Side-chain substitutions in a minibinder against mitochondrial Cx9C motif-containing protein 4

The site on mitochondrial Cx9C motif-containing protein 4 posed a problem of mixed chemistry. Its helices and loops presented aromatic, aliphatic and cysteine side chains among polar and charged groups, so a binder had to cover nonpolar surface while accommodating groups that are costly to remove from water. Variants of a 70-residue helical minibinder were compared at this site, each carrying a single substitution in the best design so far. All structures and outcomes came from computation, with nothing measured at the bench.

Target sequence: MGISIDEAIKQDPPCYSKACAIQSCIQKNNFDESKCQDQIDALYACCAEFYRRKGRDAKSVSCPKPNLLDLKIKQRKEERENGGSGSSSREAKRR

Starting binder sequence: SAREIRSLQKEFAAVHRRERRRALRRAGGSSLDVRRVRKTFGELFAAFQAAVASQDVREMRRIIREVRRQ

Predicted complex (target, then binder):
């Protein structure tokens, strides 16, 4: 249904169609992003591969910055493993 | 909050559509200007979805302001 990551990375900006798919899903679901997690995960996957291929200094407006992307992927993985419970105690000093 | 993110998503959808239409009208028949408008608004659209994916409310608000400035 959606295009491959290989194809999406070649877009201008890279991963653009994955970003568009999020908006399409959100509009179909009364702006309830919780119903669009698959599309959000697809963007994460595209952006992770984009940074892997092009380097962490590469830029796409479709993609969260690399450190934030890494955090979101880790949080999402923990949510799937722990039923949505995650720890963010490492971030407490940002207060 | 989920309510705030939902509200910003609705605002973005309306503002982006309205401002893009206005910018296209200003571009008139100039193919160069139309191409610039499409690229600018396409990039703002993509940036907003990245902010949604990050749940970055401040960035969502910043992008909406940028759309309004176009």
């Amino acid at each position: 249904m959606g295009i491959s990551i290989d194809e999406a990375i070649k877009q201008d900006p890279p991963c653009y169609s994955k970003a568009c798919a999020i908006q399409s899903c959100i509009q179909k679901n009364n702006f309830d992003e919780s119903k669009c997690q698959d599309q959000i995960d697809a963007l994460y996957a595209c952006c992770a591969e984009f940074y892997r291929r092009k380097g962490r200094d590469a830029k796409s407006v479709s993609c969260p910055k690399p450190n934030l992307l890494d955090l979101k992927i880790k949080q999402r993985k923990e949510e799937r493993e722990n039923g949505g419970s995650g720890s963010s105690s490492r971030e407490a000093k940002r207060r | 909050s989920a309510r705030e993110i939902r509200s910003l998503q609705k605002e973005f959808a309306a503002v982006h559509r309205r401002e893009r239409r206005r910018a296209l009208r200003r571009a008139g028949g100039s193919s160069l200007d139309v191409r610039r408008v499409r690229k600018t608004f396409g990039e703002l659209f993509a940036a907003f979805q990245a902010a949604v994916a990050s749940q970055d409310v401040r960035e969502m608000r910043r992008i909406i302001r940028e759309v309004r400035r176009q």

In the starting model, the binder's first helix lay against target Phe31 and Ile26. Its second helix ran from target Asp12, past Tyr16, Gln23 and the loop containing Val61 to Cys63, to Tyr44, Leu68 and Lys72.

Trial 1. Lys10Gln replaced a first-helix lysine that rested against target Phe31. Predicted binding was essentially unchanged, and the starting design was retained. Glutamine met the same ring, which suggested that this contact did not require a positive charge.

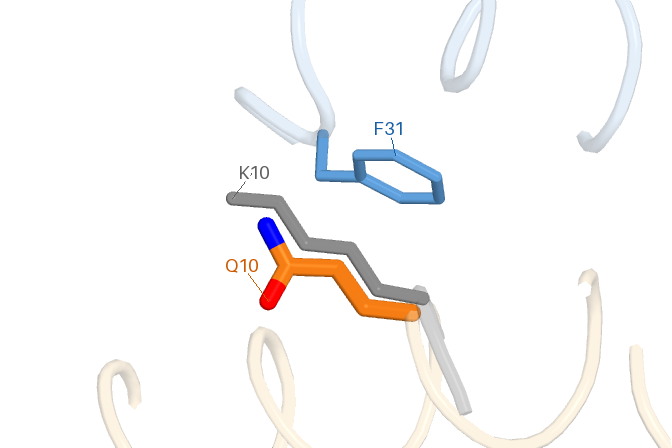
Lys10Gln beside target Phe31, with the old side chain in gray, the new one in orange and the target residue in blue. In every panel, a dashed line is a polar contact in that particular model; only those that persist from model to model count as bonds in the text.

Trial 2. Ala50Tyr put an aromatic ring on the second helix, where alanine had contacted target Ser62 and Cys63. Predicted binding was greatly reduced, and Ala50 stayed. The variant could not be placed reliably on the target, so its contacts were unknown. Tyrosine was probably too large for the space beside this loop.

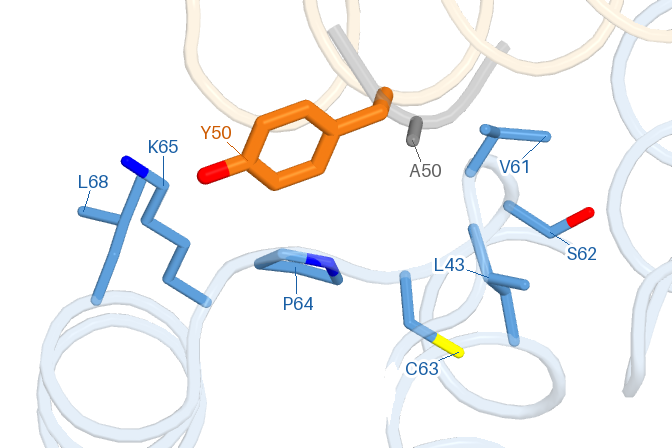
Ala50Tyr with target Leu43, Val61 through Lys65, and Leu68.

Trial 3. Ala47Met lengthened a second-helix side chain that only grazed target Val61. The substitution reduced predicted binding and was dropped. Methionine made fuller contact with Val61, ordinarily a reasonable nonpolar pairing, so the contacts did not explain the decline.

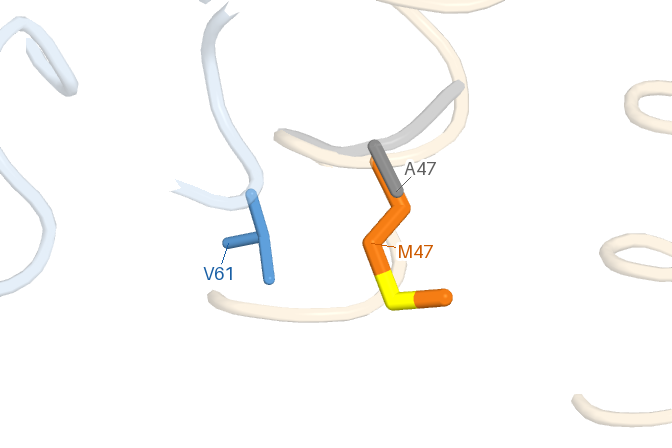
Ala47Met beside target Val61.

Trial 4. Ala50Leu placed a branched aliphatic group where the binder's alanine met target Ser62 and Cys63. A large reduction in predicted binding followed, and alanine was retained. Leucine touched target Cys63 and Pro64, and binder Gln55 reached target Glu33. However, binder Ala13 left target Phe31, binder Ser54 left target Leu68, and binder Ala53 lost its backbone hydrogen bond to target Tyr44. Such scattered losses suggested that extra bulk at position 50 shifted the whole binder.

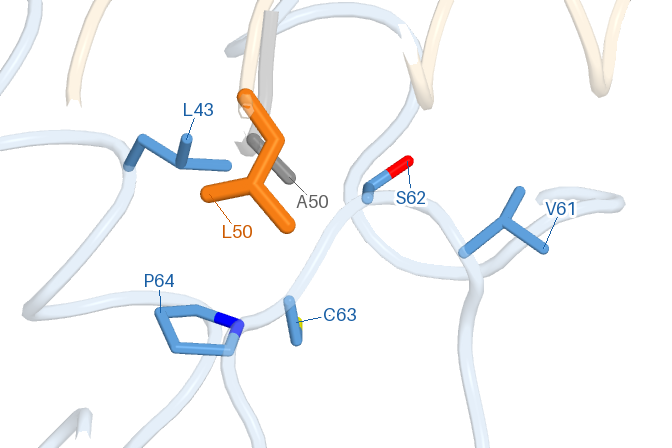
Ala50Leu with target Leu43 and Val61 through Pro64.

Trial 5. Lys10Ala shortened the binder lysine lying against target Phe31 to a methyl group. Predicted binding was sharply reduced, so lysine stayed. Alanine still touched the ring, but binder Ala13 no longer did. Since glutamine had been tolerated, a longer side chain probably helped to seat the first helix against Phe31.

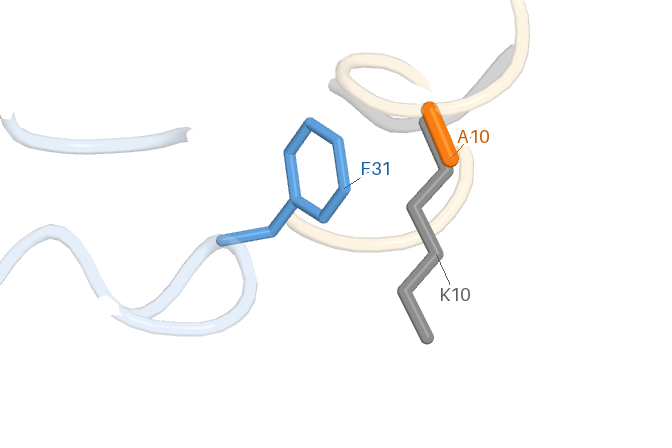
Lys10Ala beside target Phe31.

Trial 6. Lys10Met exchanged the same lysine at target Phe31 for an uncharged side chain of similar reach. This left predicted binding about the same and was not carried forward. Methionine preserved the ring contact, supporting the inference that length mattered more than charge at binder position 10.

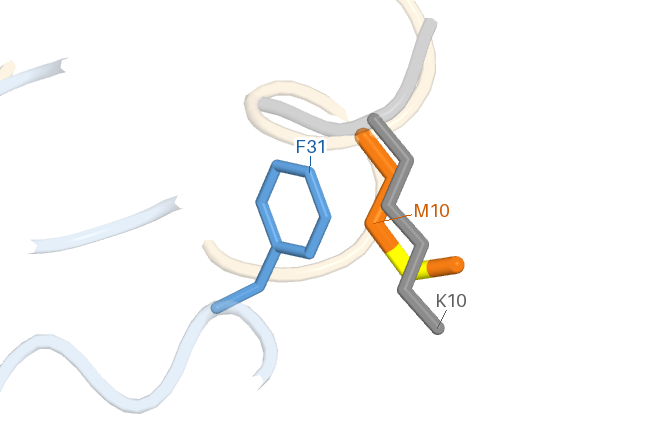
Lys10Met beside target Phe31.

Trial 7. Ser54Ala removed a hydroxyl at the end of the second helix, where serine touched target Leu68 and made a backbone hydrogen bond to target Lys72. Predicted binding improved, and the variant became the best design so far. The hydrogen bond disappeared, but alanine nestled against target Pro64 as well as Leu68, and binder Gln55 now lay along Lys72. A methyl group probably suited these nonpolar neighbours better than a hydroxyl, which must shed water to approach them.

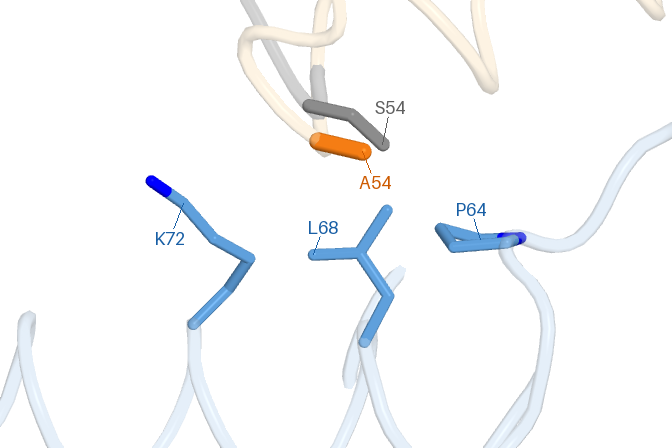
Ser54Ala with target Pro64, Leu68 and Lys72.

Trial 8. Gln9Arg, made in the design carrying Ala54, altered a first-helix residue in contact with target Ile26 and Phe31. Predicted binding was strongly reduced, and glutamine was kept. Arginine touched the same residues, leaving no clear explanation in the contacts. One possibility was the cost of holding a larger, charged group against nonpolar surface.

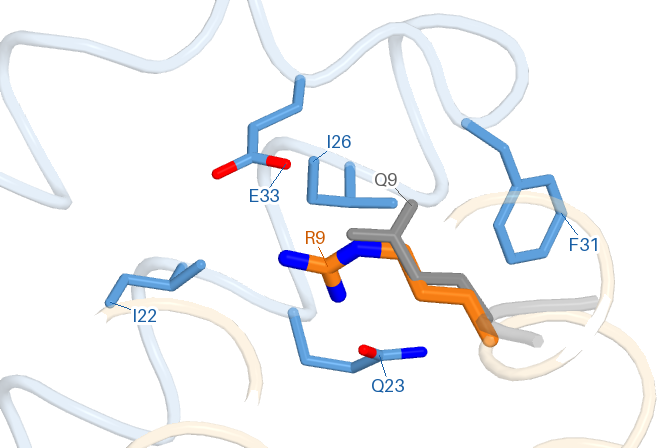
Gln9Arg with target Ile22, Gln23, Ile26, Phe31 and Glu33.

Trial 9. Lys39Arg changed the second-helix residue that formed a salt bridge with target Asp12. There was no appreciable change in predicted binding, and Lys39 remained. Arginine formed the same bridge, so either cation appeared adequate opposite this carboxylate.

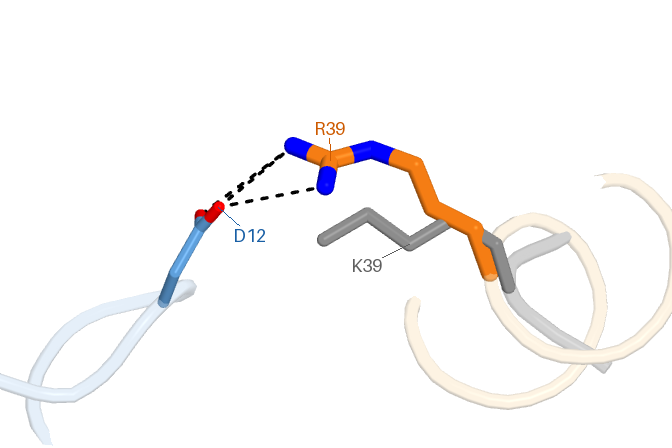
Lys39Arg beside target Asp12.

Trial 10. Ala54Trp introduced an indole ring where the binder's alanine sat against target Pro64 and Leu68. It greatly reduced predicted binding and was discarded. No dependable arrangement of the complex emerged. The patch that had favored alanine over serine probably lacked room for so large a nonpolar group.

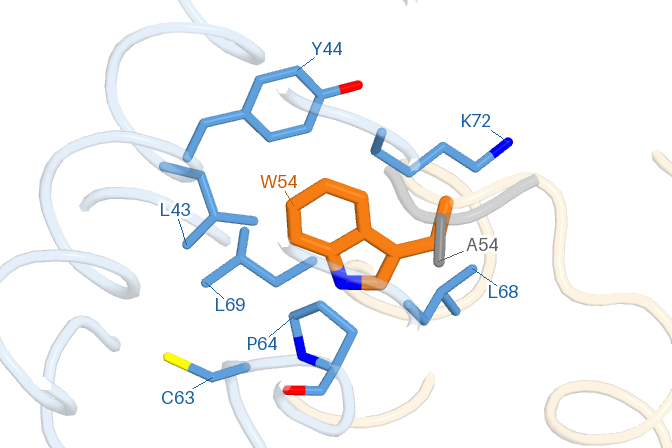
Ala54Trp among target residues including Tyr44, Pro64, Leu68 and Lys72.

Trial 11. Ala53Glu added a carboxylate to a second-helix residue that made a backbone hydrogen bond to target Tyr44. Predicted binding was markedly reduced, and Ala53 was retained. Glutamate contacted and hydrogen-bonded to Tyr44 and gained a backbone hydrogen bond to target Lys72, but it also lay near target Glu33. Binder Arg6, Gln9 and Ala50 lost contact with target Phe31, Ile26 and Cys63, respectively, while binder Ala13 reached target Gln27 and binder Gln49 reached target Ile22. Repulsion between the glutamates and the altered seating probably outweighed the new bonds.

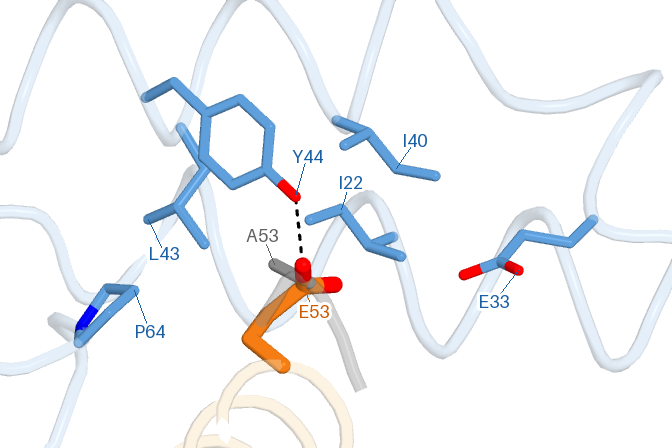
Ala53Glu among target residues including Glu33, Ile40, Leu43 and Tyr44.

Trial 12. Ala47Arg placed a long, cationic side chain at the binder position that lightly brushed target Val61. Predicted binding was reduced, and alanine again stayed. Arginine lay against Val61, and their backbones formed a hydrogen bond. Binder Ala54 gained a backbone hydrogen bond to target Lys72, while binder Gln55 lost its packing there. As with methionine, closer contact with Val61 accompanied a poorer result, for reasons that remained unclear.

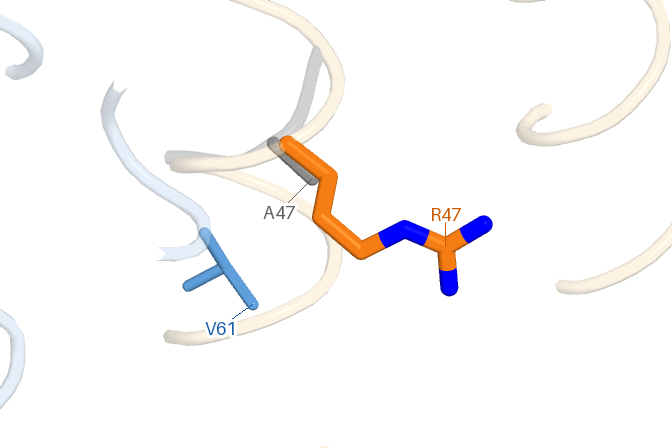
Ala47Arg beside target Val61.

Trial 13. Ile5Arg replaced a first-helix isoleucine that scarcely reached target Glu33. The substitution improved predicted binding and joined Ala54 in the best design so far. Arginine formed a salt bridge with Glu33, and binder Gln9 gained a hydrogen bond to the same residue. The benefit probably came from giving this carboxylate an oppositely charged partner long enough to reach it.

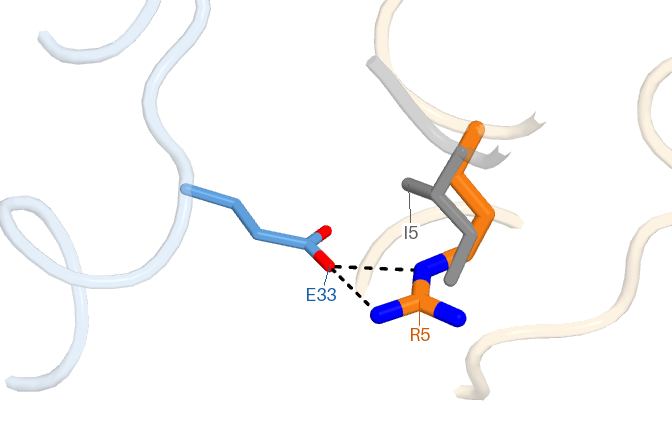
Ile5Arg beside target Glu33.

Trial 14. Arg5Trp exchanged that arginine, paired with target Glu33, for a neutral aromatic residue. Predicted binding was greatly reduced, so Arg5 was kept. Tryptophan leaned against Glu33, but the salt bridge and the hydrogen bond from binder Gln9 were gone, although binder Ala54 gained a backbone hydrogen bond to target Lys72. Surface contact with Glu33 appeared to be a poor replacement for complementary charge.

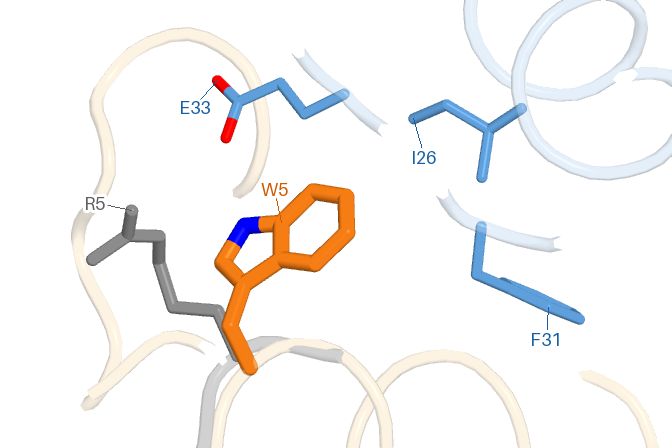
Arg5Trp with target Ile26, Phe31 and Glu33.

Trial 15. Glu43Asp shortened a second-helix acid that touched target Val61 and lay near the like charge of target Asp12. Predicted binding was effectively unchanged, and Glu43 stayed. Aspartate kept the Val61 contact and was no longer close to Asp12, suggesting that the original repulsion had cost little.

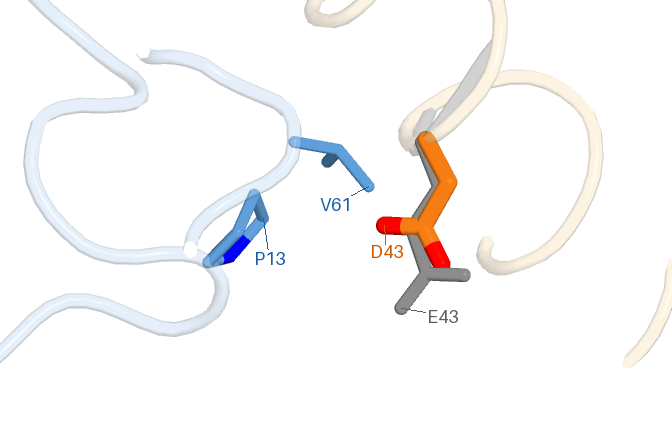
Glu43Asp with target Pro13 and Val61.

Trial 16. Glu43Tyr replaced the same acid, beside target Asp12 and Val61, with a phenol. Again predicted binding hardly changed, and the substitution was not adopted. Tyrosine hydrogen-bonded to Asp12 and lay across target Asp12, Pro13 and Val61. These seemingly favorable contacts brought no clear advantage, so binder position 43 probably contributed little.

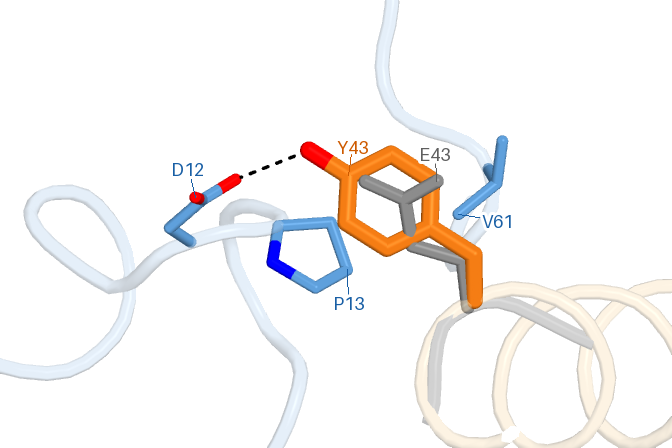
Glu43Tyr with target Asp12, Pro13 and Val61.

Trial 17. Gln49Gly removed a second-helix side chain that contacted target Ala19 and Gln23 and hydrogen-bonded to the latter. Predicted binding was improved, and the substitution was kept. Glycine only skimmed target Ala19, Ile22, Gln23 and Leu43. However, binder Phe48 now met Gln23, and binder Gln9 moved its hydrogen bond from target Glu33 to Gln23. Binder Glu43 and Ala46 lost contact with target Val61 and Ser62, respectively. Although glycine usually destabilizes a helix, the space it freed may have let neighbouring residues fit better around Gln23.

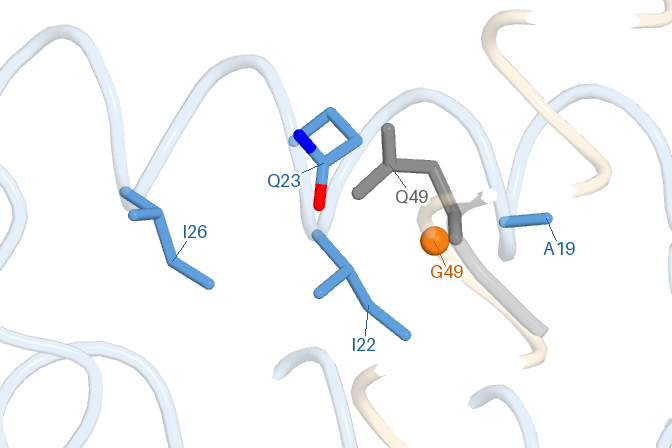
Gln49Gly with target Ala19, Ile22, Gln23 and Ile26.

The best design overall combined Ile5Arg, Gln49Gly and Ser54Ala. Its predicted binding was greatly improved over the start, and its interface was modelled with confidence.

Final binder sequence: SARERRSLQKEFAAVHRRERRRALRRAGGSSLDVRRVRKTFGELFAAFGAAVAAQDVREMRRIIREVRRQ

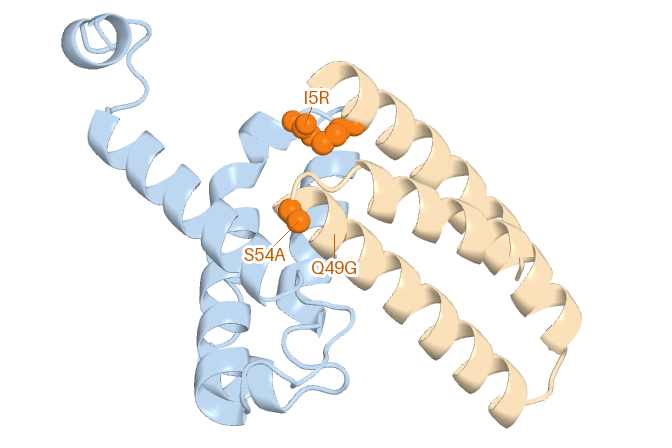
The whole final complex, with the target in pale blue, the binder in pale orange and the side chains that differ from the start as orange spheres.

On the binder's first helix, the predictions favored arginine at position 5, paired with target Glu33, and a cluster of Arg6, Gln9, Lys10 and Ala13 around target Phe31. Position 10 appeared to need length, with lysine, glutamine and methionine all serving. Position 9 favored glutamine over arginine, and in the final model it met target Ile26 and hydrogen-bonded to target Gln23.

On the second helix, the predictions favored small residues: glycine at 49 and alanine at 47, 50, 53 and 54. The last three faced target Ser62 and Cys63, Tyr44, and Pro64 and Leu68, respectively. Binder Phe45, Ala46 and Phe48 together covered target Tyr16, Cys20 and Gln23, but were never varied. Either lysine or arginine at binder position 39 paired with target Asp12, and position 43 accepted glutamate, aspartate or tyrosine.

The binder substitutions to avoid, by these predictions, were bulky residues at 50 or 54, long side chains at 47, glutamate at 53, arginine at 9, alanine at 10 and tryptophan at 5. Added contact alone was an unreliable guide, and the models favored a compact face on the second helix together with a positive charge opposite target Glu33.